Side-chain replacements in a minibinder against a Thermoleophilia redoxin

A cysteine near the start of a helix marks one edge of the site considered here, on a redoxin domain-containing protein from a Thermoleophilia bacterium. The binder is a helical protein of 74 residues. All structures and binding effects described here are computed, and however plausible, they remain unmeasured predictions.

Target sequence: MALTVGDKAPDFTLKSNAQEEVTLSQELTKGPVVLAFFPLAFSGVCTKQFTDMGRDVDAWSENGARVFGVSVDHAYSLDAFAKSVGAEGITFLSDFQPRGEVAKKYGVFLDGPGITTRAMFVIDQGGKITHAEAMDAPPDMPDVEAARAAACAL

Starting binder sequence: GVRDLLTDEEFEFLWKYASTQLYGIAKALGMTVEEVADKIRDDFYIFFADFGLNDDQSDEIIRLAIDKPVFEDW

Predicted structure:
Amino acid sequence: MALTVGDKAPDFTLKSNAQEEVTLSQELTKGPVVLAFFPLAFSGVCTKQFTDMGRDVDAWSENGARVFGVSVDHAYSLDAFAKSVGAEGITFLSDFQPRGEVAKKYGVFLDGPGITTRAMFVIDQGGKITHAEAMDAPPDMPDVEAARAAACAL
Amino acid sequence: GVRDLLTDEEFEFLWKYASTQLYGIAKALGMTVEEVADKIRDDFYIFFADFGLNDDQSDEIIRLAIDKPVFEDW
């Protein structure tokens, strides 16, 4: 159900934590994209993940890759979250309404609780997924270092 | 009450969701939880409507989260 390596990344337009629209296909003209789907802002696992990723954002962008965190949170919550974790180089995207529409396209939406599972996708400029890992449950952490290596290899 | 309109899992989830949002934002921005609730109440209404709650029923969960927060460590 989750998308895999070799799949075409579904396009989308989502509002960011900065209240700007972000369209995947437009971002891909500028460089590769990393999408980090996560269940909910301010949970402990989400906080740890993005605190660590935010600290290392320059390592993610060695070849011009841009990192986005995506959840069903509204943009105001995501902006507060970004500030709390110090993740200045990561843009957060609100998959809030319709709730989880993008997560469903990527196959990472959990219908029961109505949130996303934790997942990492790396997308090359041609729109192809070159790394994919989706966890079965919200507490499970993906191999973030493997995703970083995949982004750096593009 | 509002608990009767939801499964136990749905009720616990919405309670934890509201608690985490209210207290997380309050801490991050140096606001009281009441100030946060006033700011994002309409967003709670949108989110809770997916579970079949109207605004008054949503306010019951928001009040519960303010007074007796519960958190999930995801």

Initially, the binder's first helix lies against target Leu40, Phe42, Tyr76, Ser77 and Ala80, and its second against His74, Tyr76, Phe96 and Arg99. Its tail forms backbone hydrogen bonds with target Ser43 through Cys46. Each step is compared with the parent sequence, the best design up to that point.

The first step, Lys39Arg in the second helix, is predicted to improve binding and is carried forward. Both residues rest against target Tyr76, but arginine's flat guanidinium group may suit the aromatic ring better. Binder Glu72 also gains contact with target Ser43.

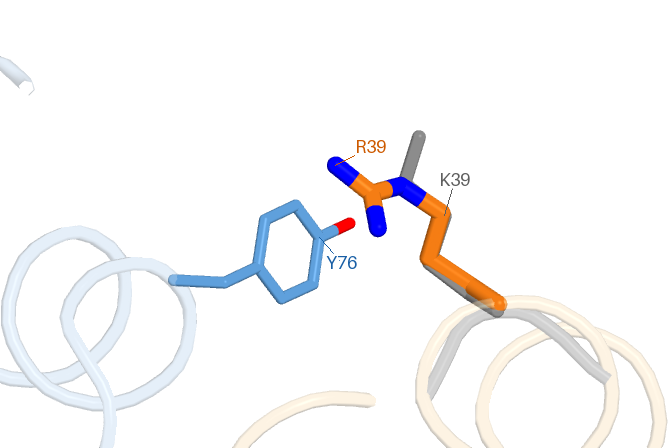
Lys39Arg beside target Tyr76, with the old side chain gray, the new one orange and target residues blue. Here and below, any dashes link polar atoms that lie close in one sampled model; the text counts only contacts that most of the models share.

Phe51Tyr, also in the second helix, scores level with the parent sequence and is not retained. Phenylalanine only grazes target Arg99 and Pro113, whereas tyrosine lies against Arg99 and hydrogen-bonds to the Pro113 backbone. These additions bring no evident advantage here.

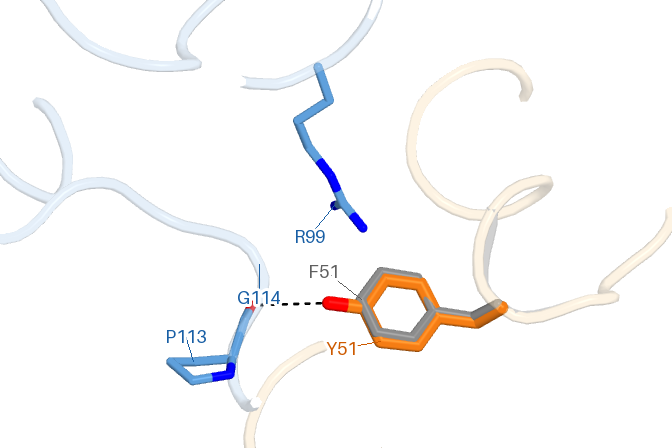
Phe51Tyr with target Arg99, Pro113 and Gly114.

With Asp43Pro, the modelled interaction gets stronger, and the replacement is kept. Old and new residues both touch target His74 from the second helix, so the contacts do not explain the gain. Proline may help by restricting the backbone or by removing a charge from the interface.

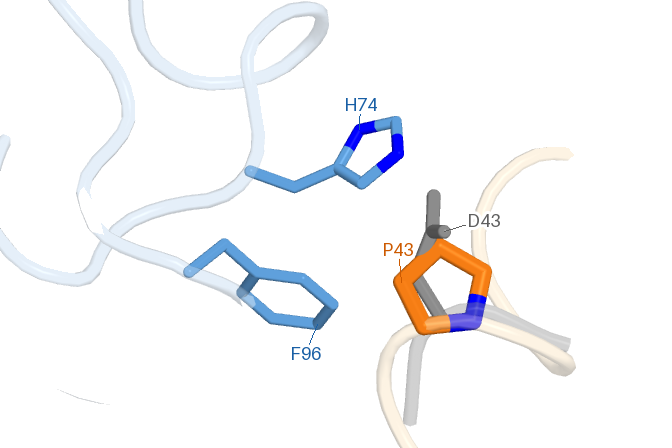
Asp43Pro with target His74 and Phe96.

Thr20Glu, in the first helix, is predicted to impair binding and is discarded. Contact with target Phe42 persists, but a carboxylate is probably a poor neighbour for that nonpolar ring. Elsewhere, hydrogen bonds from binder Gln21 to target Ala41 and binder Asp73 to target Gly44 disappear, as does contact between binder Ile46 and target Gln97.

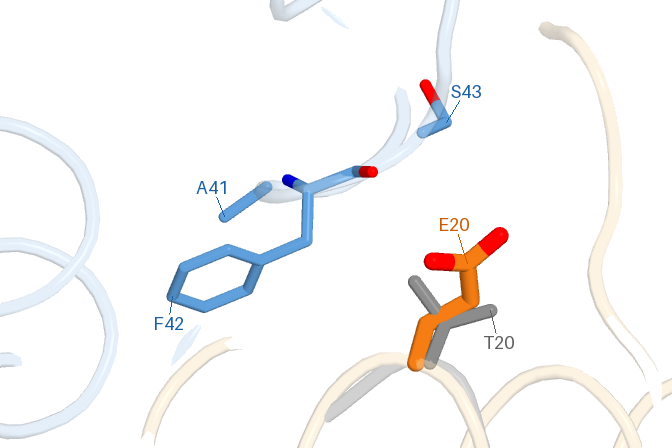
Thr20Glu with target Ala41, Phe42 and Ser43.

Phe51Leu leaves the score essentially unchanged and is set aside. Leucine has no persistent target contact, but phenylalanine only brushes Arg99 and Pro113, so there is apparently little to lose.

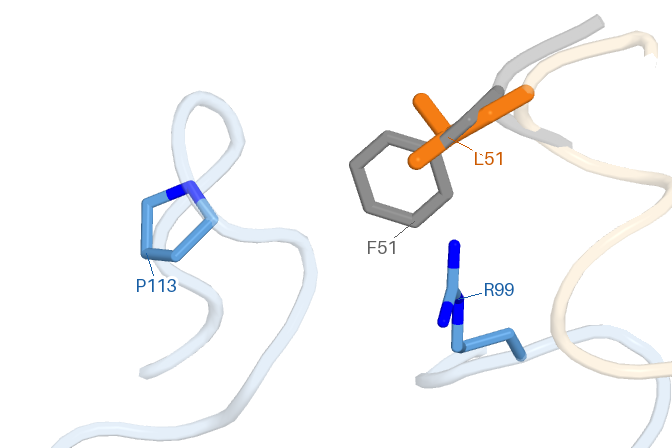
Phe51Leu with target Arg99 and Pro113.

Together, Asp50Glu in the second helix and Glu72Tyr in the tail score on a par with the parent sequence, which stands. Glu50 preserves the salt bridge to target Arg99. Tyr72 settles against target Leu40 and Ser43, where glutamate only skims Ser43 and Gly44. Binder Trp74 gains contacts, but binder Asp73 loses its backbone bonds to target Gly44 and Val45, and Gln21 its bond to target Ala41. Gains and losses may cancel.

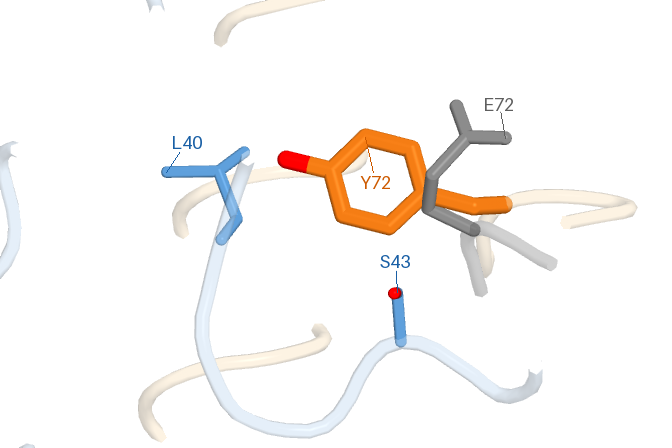
Glu72Tyr with target Leu40 and Ser43.

The pair Phe51Tyr and Gln57Thr is superior by the score and becomes the parent sequence. Tyr51 again lies against target Arg99 and bonds to the Pro113 backbone, and now also hydrogen-bonds to Arg99. Position 57, in the third helix, makes no lasting target contact with either residue. Because tyrosine alone was neutral in an earlier background, this step cannot apportion the credit.

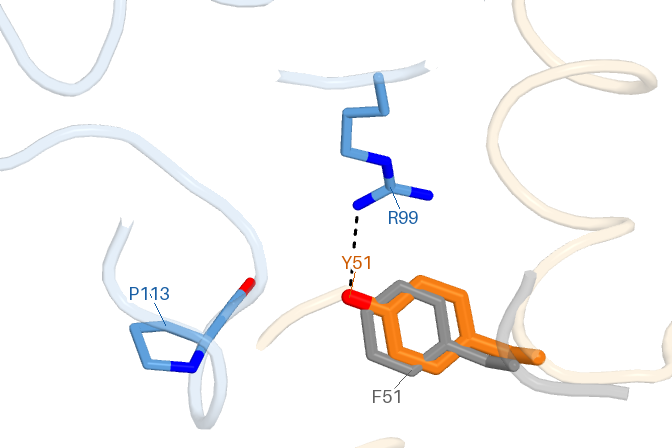
Phe51Tyr with target Arg99 and Pro113.

The reversal Tyr51Phe, with Thr57 in place, scores below the parent sequence and is dropped. Phenylalanine still touches target Arg99, but the hydrogen bonds to Arg99 and Pro113 vanish. Binder Asp73 also loses its backbone bonds, while binder Phe13 gains contact with target Pro113. The hydroxyl therefore appears useful in this background, although its value depends on context.

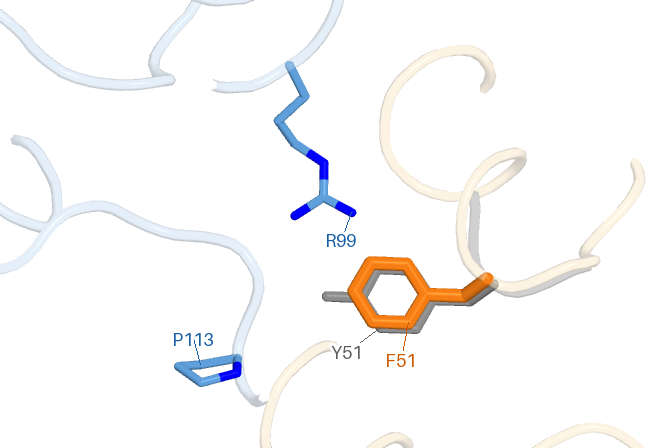
Tyr51Phe with target Arg99 and Pro113.

When Leu29Val and Ile46Trp are combined, the modelled interaction gets much weaker, and neither is kept. In the first helix, the shorter Val29 retains target Ala80 but no longer reaches Tyr76. In the second, the bulky Trp46 retains target Phe96 but loses Gln97. Binder Ala28 also parts from target Ser84. Either change of size could spoil the fit, and their effects cannot be separated.

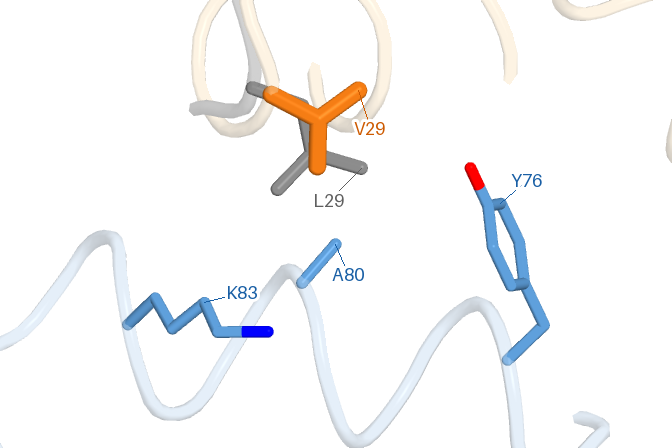
Leu29Val with target Tyr76, Ala80 and Lys83.

Asp73Glu, in the binder's tail, makes no appreciable difference to predicted binding and is not adopted. The backbone bond to target Val45 survives while that to Gly44 is lost. Since this position interacts through its main chain, the length of the acidic side chain may matter little.

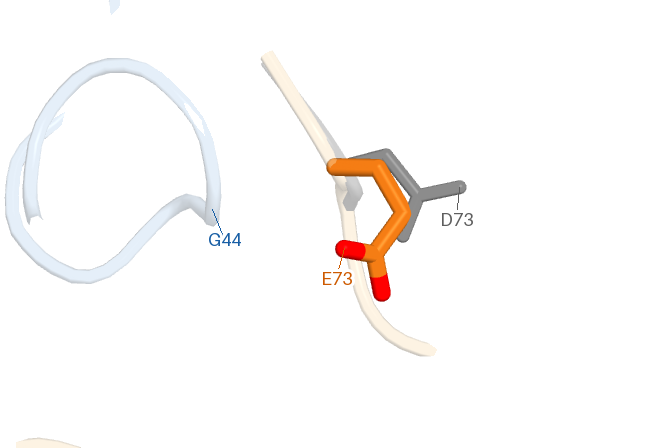
Asp73Glu beside target Gly44.

Phe47Tyr, in the second helix, is inferior by the score and is rejected. Phenylalanine contacts target Phe96 and Arg99, with a backbone hydrogen bond to the latter. Tyrosine remains against Arg99 and hydrogen-bonds to it, but gives up Phe96 and the original backbone bond. The hydroxyl may shift the ring out of a favourable nonpolar position.

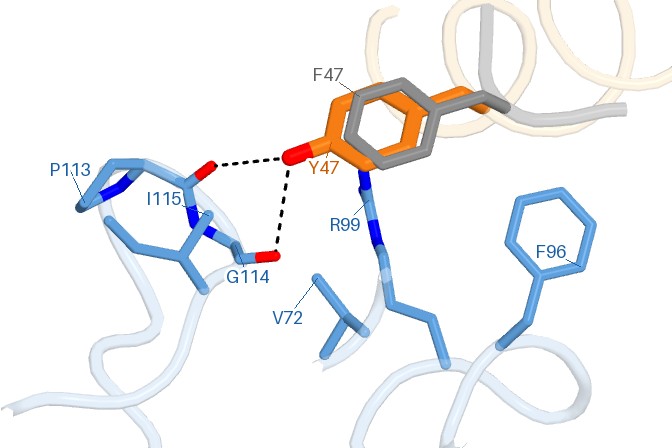
Phe47Tyr with target Val72, Phe96, Arg99, Pro113, Gly114 and Ile115.

Phe47Leu is predicted to impair binding, so phenylalanine stays. Leucine touches target Arg99 but lacks both the Phe96 contact and the backbone bond, and binder Asp50 loses its salt bridge to Arg99. The losses shared by tyrosine and leucine suggest that phenylalanine's particular shape is needed to span Phe96 and Arg99.

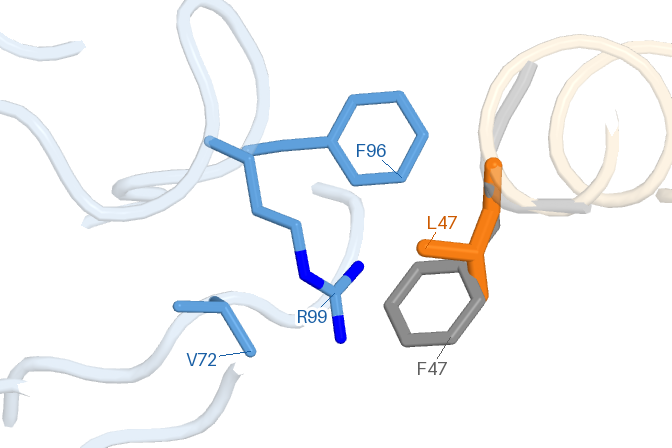
Phe47Leu with target Val72, Phe96 and Arg99.

Pro43Asp with Ile46Leu scores far below the parent sequence, and both are discarded. Asp43 still touches target His74, while Leu46 keeps Phe96 but loses Gln97. The bond from binder Gln21 to target Ala41 also goes. Undoing the earlier proline gain probably explains part of the decline, and altered branching at position 46 may add to it.

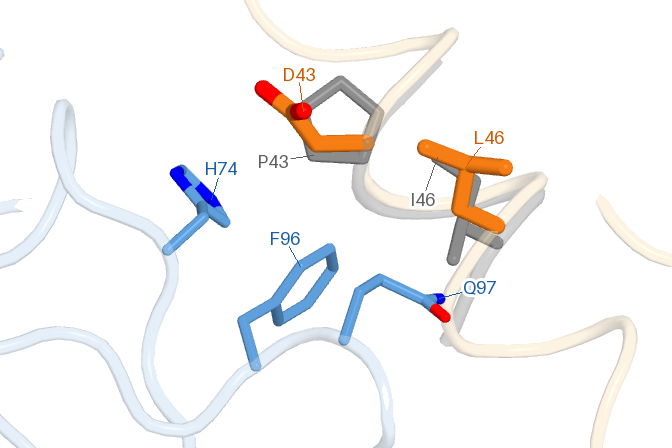
Ile46Leu and Pro43Asp with target His74, Phe96 and Gln97.

At the binder's C-terminus, Trp74Tyr is equivalent by the score, and tryptophan remains. Tyrosine preserves the backbone bonds to target Ser43 through Cys46 and the contacts with Ile115, Pro138 and Pro139, while adding Pro39 and Leu40. Either aromatic ring seems able to cover this nonpolar patch.

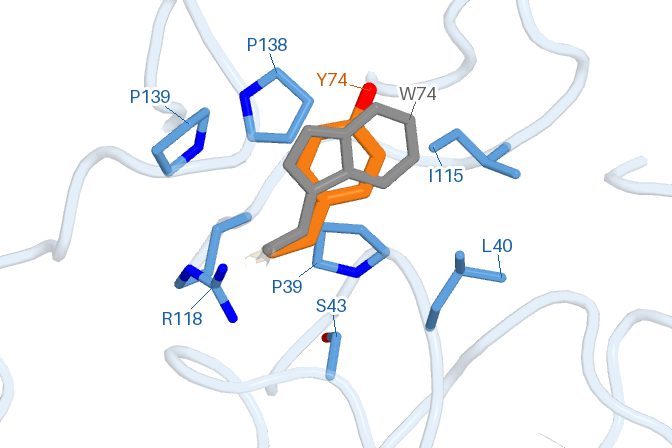
Trp74Tyr with target Pro39, Leu40, Ser43, Ile115, Arg118, Pro138 and Pro139.

With Phe13Asn in the first helix and Ile40Val in the second, the modelled interaction gets weaker, and the parent sequence is retained. Asn13 rests against target Pro113, whereas phenylalanine only grazes Pro113 and Ile115. Val40 keeps target Tyr76 and adds His74. These contacts do not account for the decline; smaller side chains might support the binder's own core less well.

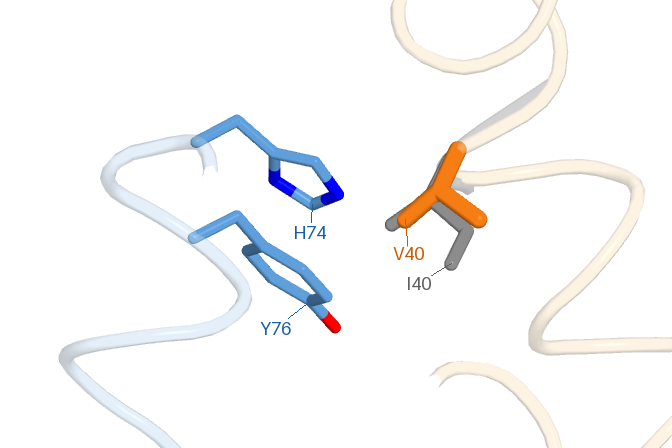
Ile40Val with target His74 and Tyr76.

Gln21Glu together with Pro43Asp is predicted to impair binding severely and is not carried forward. From the first helix, Gln21 hydrogen-bonds to target Asp73, Ser77 and the Ala41 backbone. Glutamate keeps Ser77 and gains a bond to His74, but loses the other partners and places its negative charge near target Asp73. Binder Asp43 still touches target His74, while binder Ala28 loses target Phe42 and Ser84. Repulsion is a plausible cause, although the loss of proline probably contributes too.

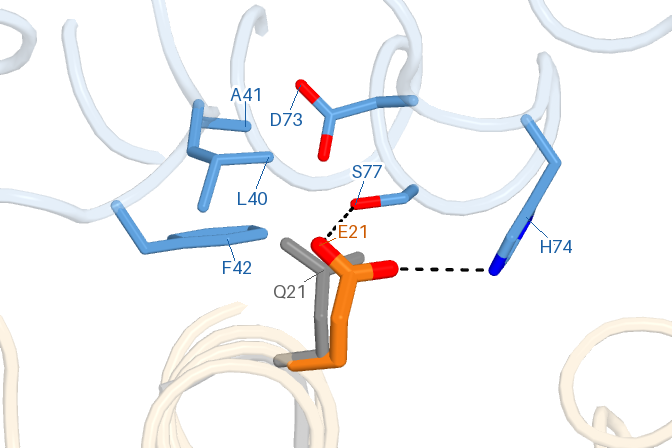
Gln21Glu with target Leu40, Ala41, Phe42, Asp73, His74 and Ser77.

The best design overall carries Lys39Arg, Asp43Pro, Phe51Tyr and Gln57Thr. It scores far above the starting binder, and its interface is predicted with confidence.

Final binder sequence: GVRDLLTDEEFEFLWKYASTQLYGIAKALGMTVEEVADRIRDPFYIFFADYGLNDDTSDEIIRLAIDKPVFEDW

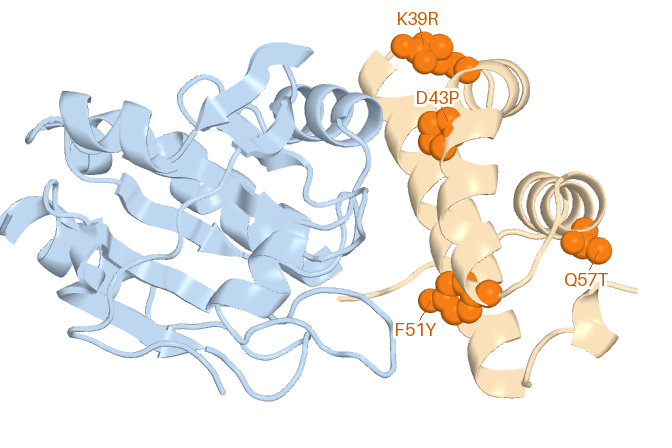
The final complex, with the target pale blue, the binder pale orange and side chains that differ from the start as orange spheres.

The predictions favour a binder that covers target Phe42, Tyr76 and Ala80 with nonpolar side chains such as Ile25, Ala28 and Leu29, while a neutral amide at binder position 21 bonds to target Ala41, Asp73 and Ser77. Along the second helix, they favour Arg39 against target Tyr76, Pro43 against His74, and Phe47 across Phe96 and Arg99. Target Arg99 also takes an acidic partner at binder position 50 and, with Thr57 present, Tyr51. The tail pairs its backbone with the segment ending at target Cys46 and accommodates either tryptophan or tyrosine at its end.

The predictions disfavour glutamate at binder position 20, aspartate at 43, and tyrosine or leucine at 47. On the less certain evidence of paired replacements, they also argue against an acid facing target Asp73, smaller residues at binder positions 13, 29 and 40, and exchanging Ile46 for leucine or tryptophan.